Q: The target is the malonate decarboxylase acyl carrier protein of Bradyrhizobium diazoefficiens.

Target sequence: MEDLSFRHPVRARADGARRSAIVGIVASGNLEVLVERVLPDAECAIDIKTAAVGFGEVWRAVIGDFVERYSPGGLKFSINDGGARPDTVSLRLAQAVRSIAENGQ

Starting minibinder: GPFDLAALVRDLRRLVREIFDGLDVDEAIEKSNAIYRKYFPDGEYARSPELWMAFYTVFRRELRAR

Here is the predicted structure of the unmutated complex.
């Protein structure tokens, strides 16, 4: 079990009016993502609890790419990881962004 | 070995193409799991950050090529 945290500046508030969304499930090779609109518009945060130890550089790369691609301003992501691979992590994070935006007002 | 690696990379590239063509996220995750089970049936992959980074680099490169 390992805890990781990433904080990134971003340009703008992420779309949508939803305050929170949850996607995925904690299981082998999978992850659960809670996304909450609780930060100032110009920043985002990603907190990770992972079953895998020693994968910090992989997480850094995946999260960096995610933030660059989606610019999730104002959003905090809380990840519970059951040993998901990087491609699965990327897909779930994209899904979380879409989910918090889906009921756009 | 190197042969197995090339086949794995081909499978990952095909998966990325399917994702861009609209494959559902849950289906994409199941396909990804199946690819890794095919090449690492004893779970060896889960203990190697180097393998995870290498394969993520393939996935990332394909993702950015669009």
């Amino acid at each position: 079990m390992e805890d990781l945290s990433f904080r990134h500046p971003v340009r703008a508030r992420a779309d949508g009016a939803r305050r929170s969304a949850i996607v995925g499930i904690v299981a082998s090779g999978n992850l659960e993502v809670l996304v909450e609109r609780v930060l100032p518009d110009a920043e985002c945060a990603i907190d990770i609890k992972t079953a895998a130890v020693g994968f910090g550089e992989v997480w850094r790369a995946v999260i960096g790419d995610f933030v660059e691609r989606y610019s999730p301003g104002g959003l905090k992501f809380s990840i519970n990881d059951g040993g998901a691979r990087p491609d699965t992590v990327s897909l779930r994070l994209a899904q979380a962004v879409r989910s918090i935006a889906e009921n756009g007002q | 070995g190197p042969f197995d690696l090339a086949a794995l990379v081909r499978d990952l590239r095909r998966l990325v193409r399917e994702i861009f063509d609209g494959l559902d996220v849950d289906e994409a995750i199941e396909k990804s799991n199946a690819i890794y089970r095919k090449y690492f049936p004893d779970g060896e992959y889960a203990r190697s950050p180097e393998l995870w980074m290498a394969f993520y680099t393939v996935f990332r490169r394909e993702l950015r090529a669009r």

A: All structures and effects on binding here are computed, and none is measured.

Q: In the binder's second helix, Val25 touches target Gln95, and Ser32 hydrogen-bonds to target Arg85 and Asp87. What do Val25 to Thr and Ser32 to Leu do?

A: The pair is predicted to be beneficial and becomes the running best. Thr25 keeps Gln95, touches target Leu91 and hydrogen-bonds to target Arg98, while Leu32 rests against Asp87. Either change could be responsible.

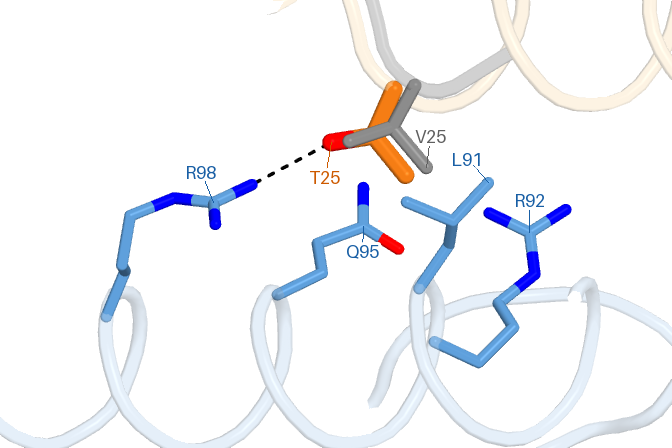
Val25 to Thr near target Leu91, Gln95 and Arg98, with the old side chain gray, the new orange and target residues blue. In every panel, a dashed line is a polar contact in that particular model; only those that persist from model to model count as bonds in the text.

Q: On that helix, Asn33 grazes target Gly29 and Thr88, while Tyr36 meets target Arg85 and hydrogen-bonds to Asp87. What about Asn33 to Ser with Tyr36 to Phe?

A: The prediction is neutral, so neither is kept. Ser33 hydrogen-bonds to Arg85, and Phe36 retains only Arg85. The tyrosine hydroxyl seems dispensable, unless serine compensates.

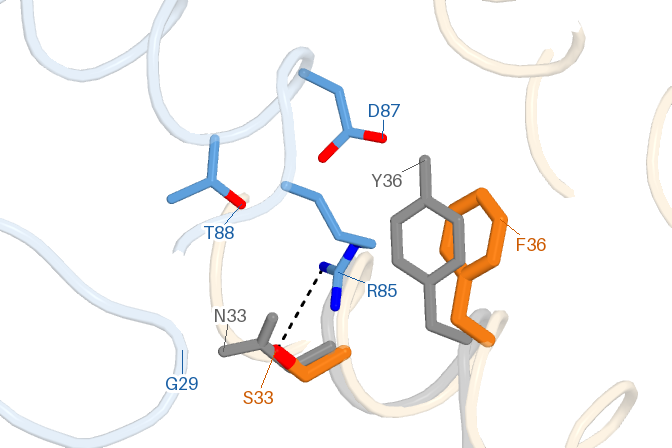
Tyr36 to Phe and Asn33 to Ser near target Arg85 and Asp87.

Q: And Leu32 to Asn, where the binder rests against target Asp87?

A: This is predicted to be neutral, and leucine stays. Asn32 hydrogen-bonds to target Arg85 and Asp87, perhaps only repaying the cost of shedding water.

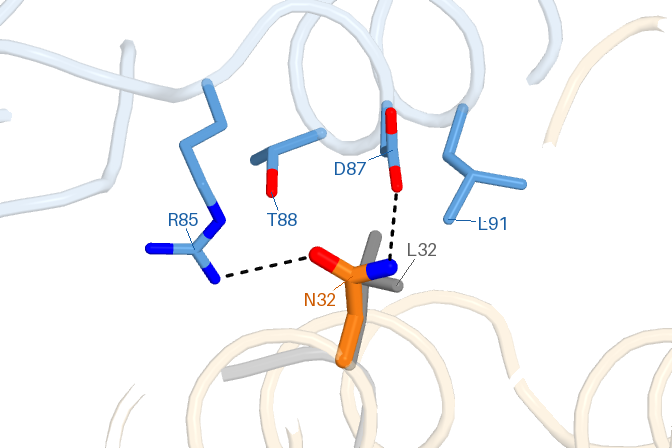
Leu32 to Asn beside target Arg85 and Asp87.

Q: In the binder's third helix, Arg64 now just brushes target Asp65 and Arg69. How does Arg64 to Met fare?

A: It is predicted to be neutral and is dropped. Met64 lies against Arg69, apparently an even trade for the lost charge.

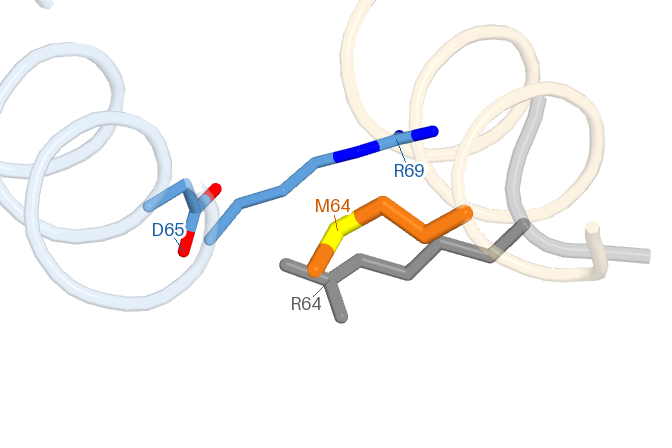
Arg64 to Met near target Asp65 and Arg69.

Q: Binder Asp26, in helix two, forms a salt bridge with target Arg92. Trp52, in helix three, covers target Phe55, Ala84, Arg85 and Pro86. What of Asp26 to Gln with Trp52 to Tyr?

A: The predicted effect is neutral, leaving the running best unchanged. Gln26 hydrogen-bonds to Arg92, and Tyr52 exchanges Ala84 for target Val58. Each plausibly does much of its predecessor's job.

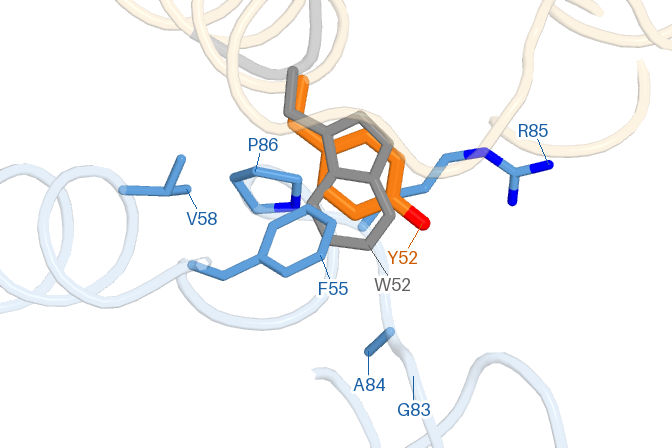
Trp52 to Tyr among target Phe55, Val58, Arg85 and Pro86.

Q: Leu63, in the binder's third helix, skims target Arg69. What does Leu63 to Ile do?

A: It is predicted to be beneficial and is carried forward. Ile63 still only skims Arg69, though binder Arg64 gains a salt bridge to target Glu68. The local contacts don't explain the gain.

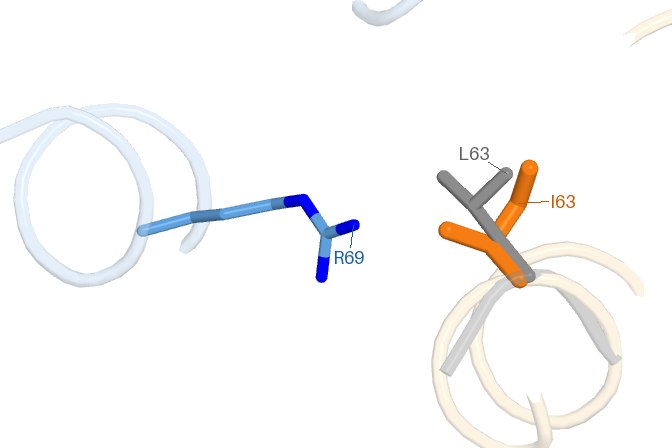
Leu63 to Ile beside target Arg69.

Q: Binder Tyr36 leans on target Arg85 and hydrogen-bonds to Asp87. What about Tyr36 to Trp?

A: This is predicted to be strongly beneficial and joins the running best. Trp36 keeps Arg85 and gives up Asp87, which binder Phe55 now touches. The broad indole may cover arginine's flat charged group better than tyrosine or phenylalanine can.

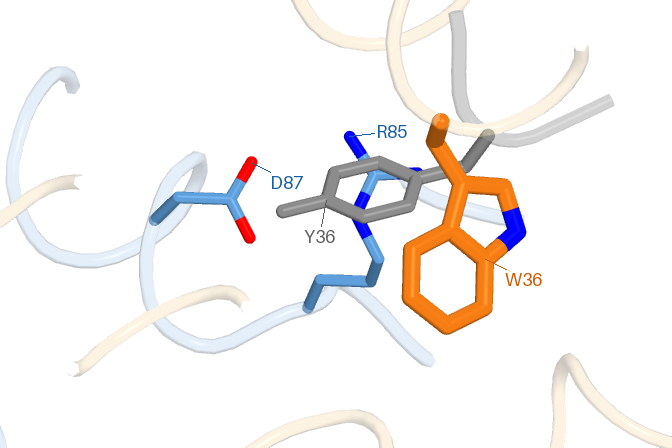
Tyr36 to Trp beside target Arg85 and Asp87.

Q: Binder Asn33 now hydrogen-bonds to target Arg85. In helix three, Leu51 has no lasting target contact, and Trp52 covers target Phe55 and Ala84 through Pro86. What follows from Asn33 to Ser, Leu51 to Gly and Trp52 to His?

A: Together they are predicted to be slightly beneficial, and all are kept. Ser33 preserves the hydrogen bond, Gly51 stays off the target, and His52 loses only Ala84. These contacts offer no clear cause.

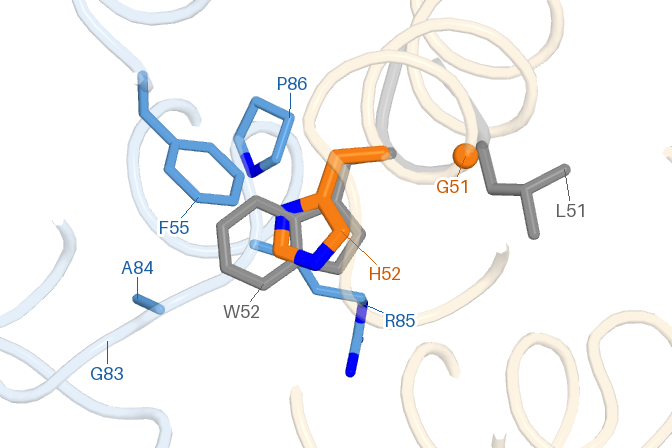
Trp52 to His and Leu51 to Gly, with target Phe55, Arg85 and Pro86.

Q: In helix two, Ile29 touches target Thr88, Leu91 and Arg92, and Leu32 touches target Asp87 and Leu91. Binder Phe55, in helix three, also meets Asp87. What about Ile29 to Tyr, Leu32 to Lys and Phe55 to Gln?

A: The variant is predicted to be deleterious and is discarded. Tyr29 hydrogen-bonds to Arg92, Lys32 pairs with Asp87, and Gln55 hydrogen-bonds to target Arg85. But the binder shifts, and its positions 19, 25, 29 and 32 leave Leu91 as Val16 and Phe20 move in. The polar gains probably fail to offset the disturbed packing.

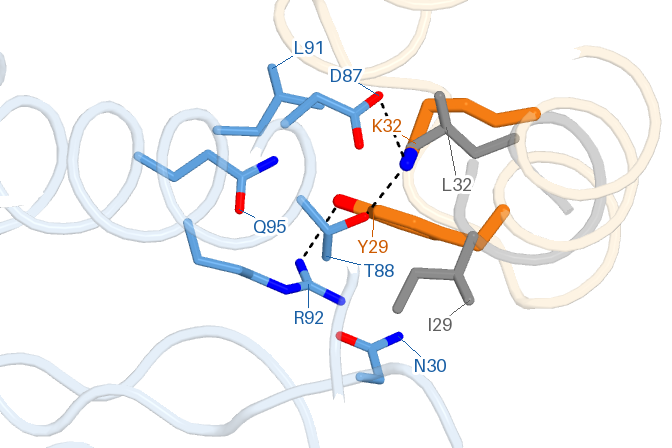
Ile29 to Tyr and Leu32 to Lys near target Asp87, Leu91 and Arg92, with the old binder overlaid on the new pose.

Q: Binder Thr25 contacts target Leu91, Gln95 and Arg98. Binder Arg47, in a loop, grazes target Phe55, and His52 meets target Phe55, Arg85 and Pro86. How about Thr25 to Val, Arg47 to Lys and His52 to Gln?

A: The set is predicted to be neutral and is not adopted. Val25 retains only Gln95, while Lys47 and Gln52 reproduce the old contacts. This suggests the hydrogen bond to Arg98 is not essential.

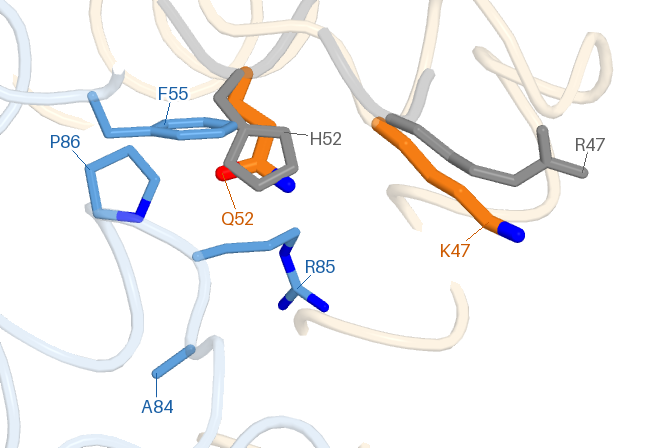
His52 to Gln and Arg47 to Lys near target Phe55, Arg85 and Pro86.

Q: From those same contacts, what do Thr25 to Ile and His52 to Trp do?

A: Neutral is again the prediction, so the running best stands. Ile25 keeps target Leu91 and Gln95 but loses Arg98, and Trp52 regains target Ala84. Both positions appear tolerant.

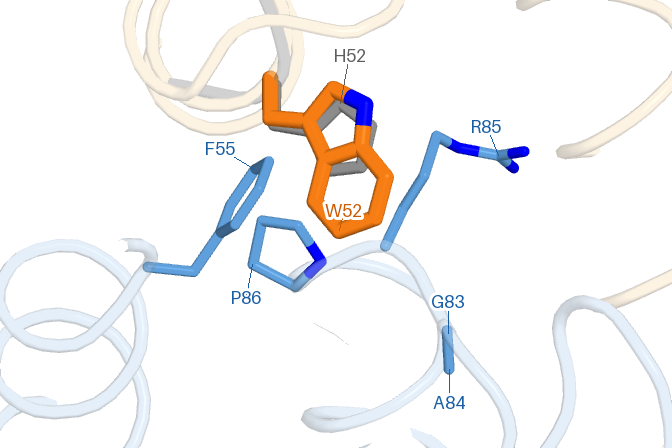
His52 to Trp among target Phe55, Ala84, Arg85 and Pro86.

Q: Binder Ser33 hydrogen-bonds to target Arg85. And Ser33 to Gln?

A: It is predicted to be neutral, and serine remains. Gln33 only brushes target Gly29 and Arg85, so that bond probably contributes little.

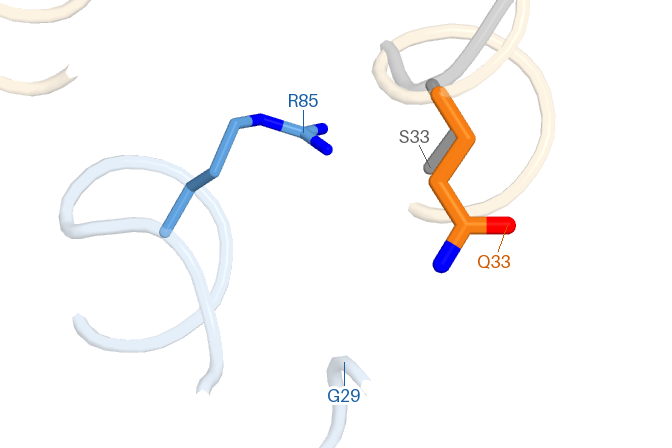
Ser33 to Gln near target Gly29 and Arg85.

Q: Pro49, early in the binder's third helix, sits against target Phe55. What happens with Pro49 to Phe?

A: The change is predicted to be deleterious, so proline stays. Phe49 lies on target Glu57 and Val58 instead. Binder His52 loses target Phe55, and binder Met53 loses target Ala61. The bulkier ring may unseat this end of the helix.

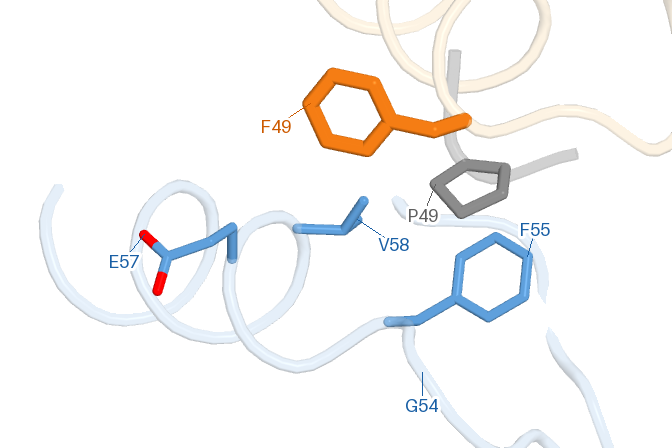
Pro49 to Phe near target Phe55, Glu57 and Val58.

Q: Binder Ile63 now rests against target Arg69. What about Ile63 to Asp?

A: This is predicted to be strongly deleterious and is rejected. Asp63 forms a salt bridge with Arg69, but binder Ile19 and Phe59 lose target Leu91. A charge here may disrupt nonpolar packing that leucine and isoleucine support.

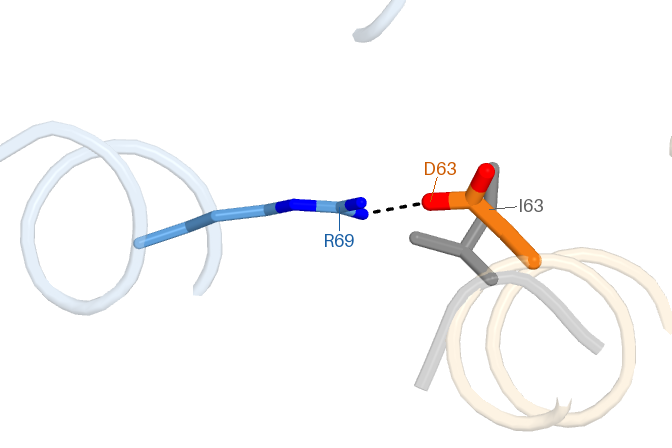
Ile63 to Asp beside target Arg69.

Q: Binder His52 meets target Phe55, Arg85 and Pro86, and the binder's own Phe55 touches target Asp87. What of His52 to Trp with Phe55 to Asn?

A: The pair is predicted to be deleterious and is set aside. Trp52 adds target Ala84, Asn55 hardly reaches Arg85, and binder Phe59 loses target Leu91. Since Trp52 is tolerated in other variants, losing the phenylalanine is the likelier cause, though no variant isolates it.

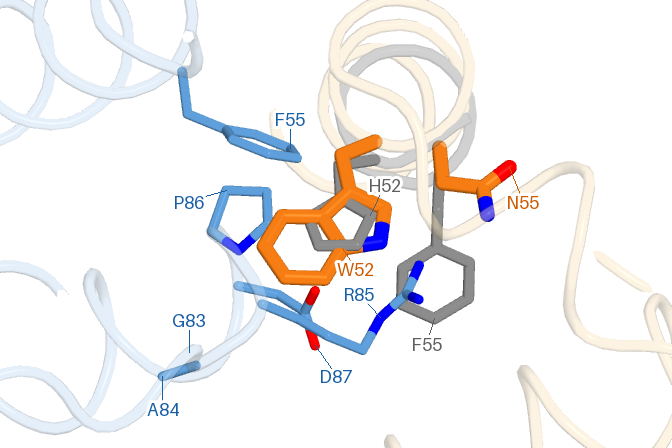
His52 to Trp and Phe55 to Asn near target Arg85, Pro86 and Asp87.

Q: Which design is best overall?

A: It carries Val25 to Thr, Ser32 to Leu, Asn33 to Ser, Tyr36 to Trp, Leu51 to Gly, Trp52 to His and Leu63 to Ile. Together these are predicted to be strongly beneficial relative to the start, with a confidently modelled interface.

Final sequence: GPFDLAALVRDLRRLVREIFDGLDTDEAIEKLSAIWRKYFPDGEYARSPEGHMAFYTVFRREIRAR

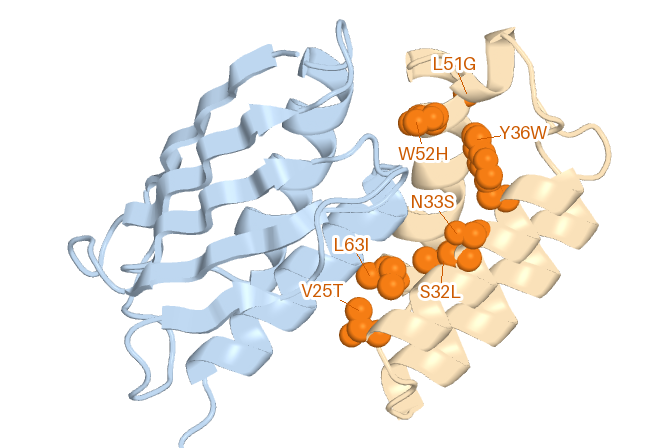
The final complex, with the target pale blue, the binder pale orange and changed side chains as orange spheres.

Q: What does this target want from a binder?

A: The predictions favor tryptophan at binder position 36 against target Arg85, isoleucine at 63 by target Arg69, and compact proline at 49 against target Phe55. They also favor nonpolar cover over target Asp87 and Leu91, supplied by binder Ile19, Ile29, Leu32, Phe55 and Phe59. Salt bridges flank this patch, from binder Asp26 to target Arg92 and from binder Arg60 and Arg64 to target Asp65, while binder positions 25, 33 and 52 accept varied side chains.

The predictions disfavor a bulky ring at 49, a negative charge at 63 and probably a polar residue at binder position 55. In these models, new hydrogen bonds or salt bridges do not make up for disturbed packing around target Leu91.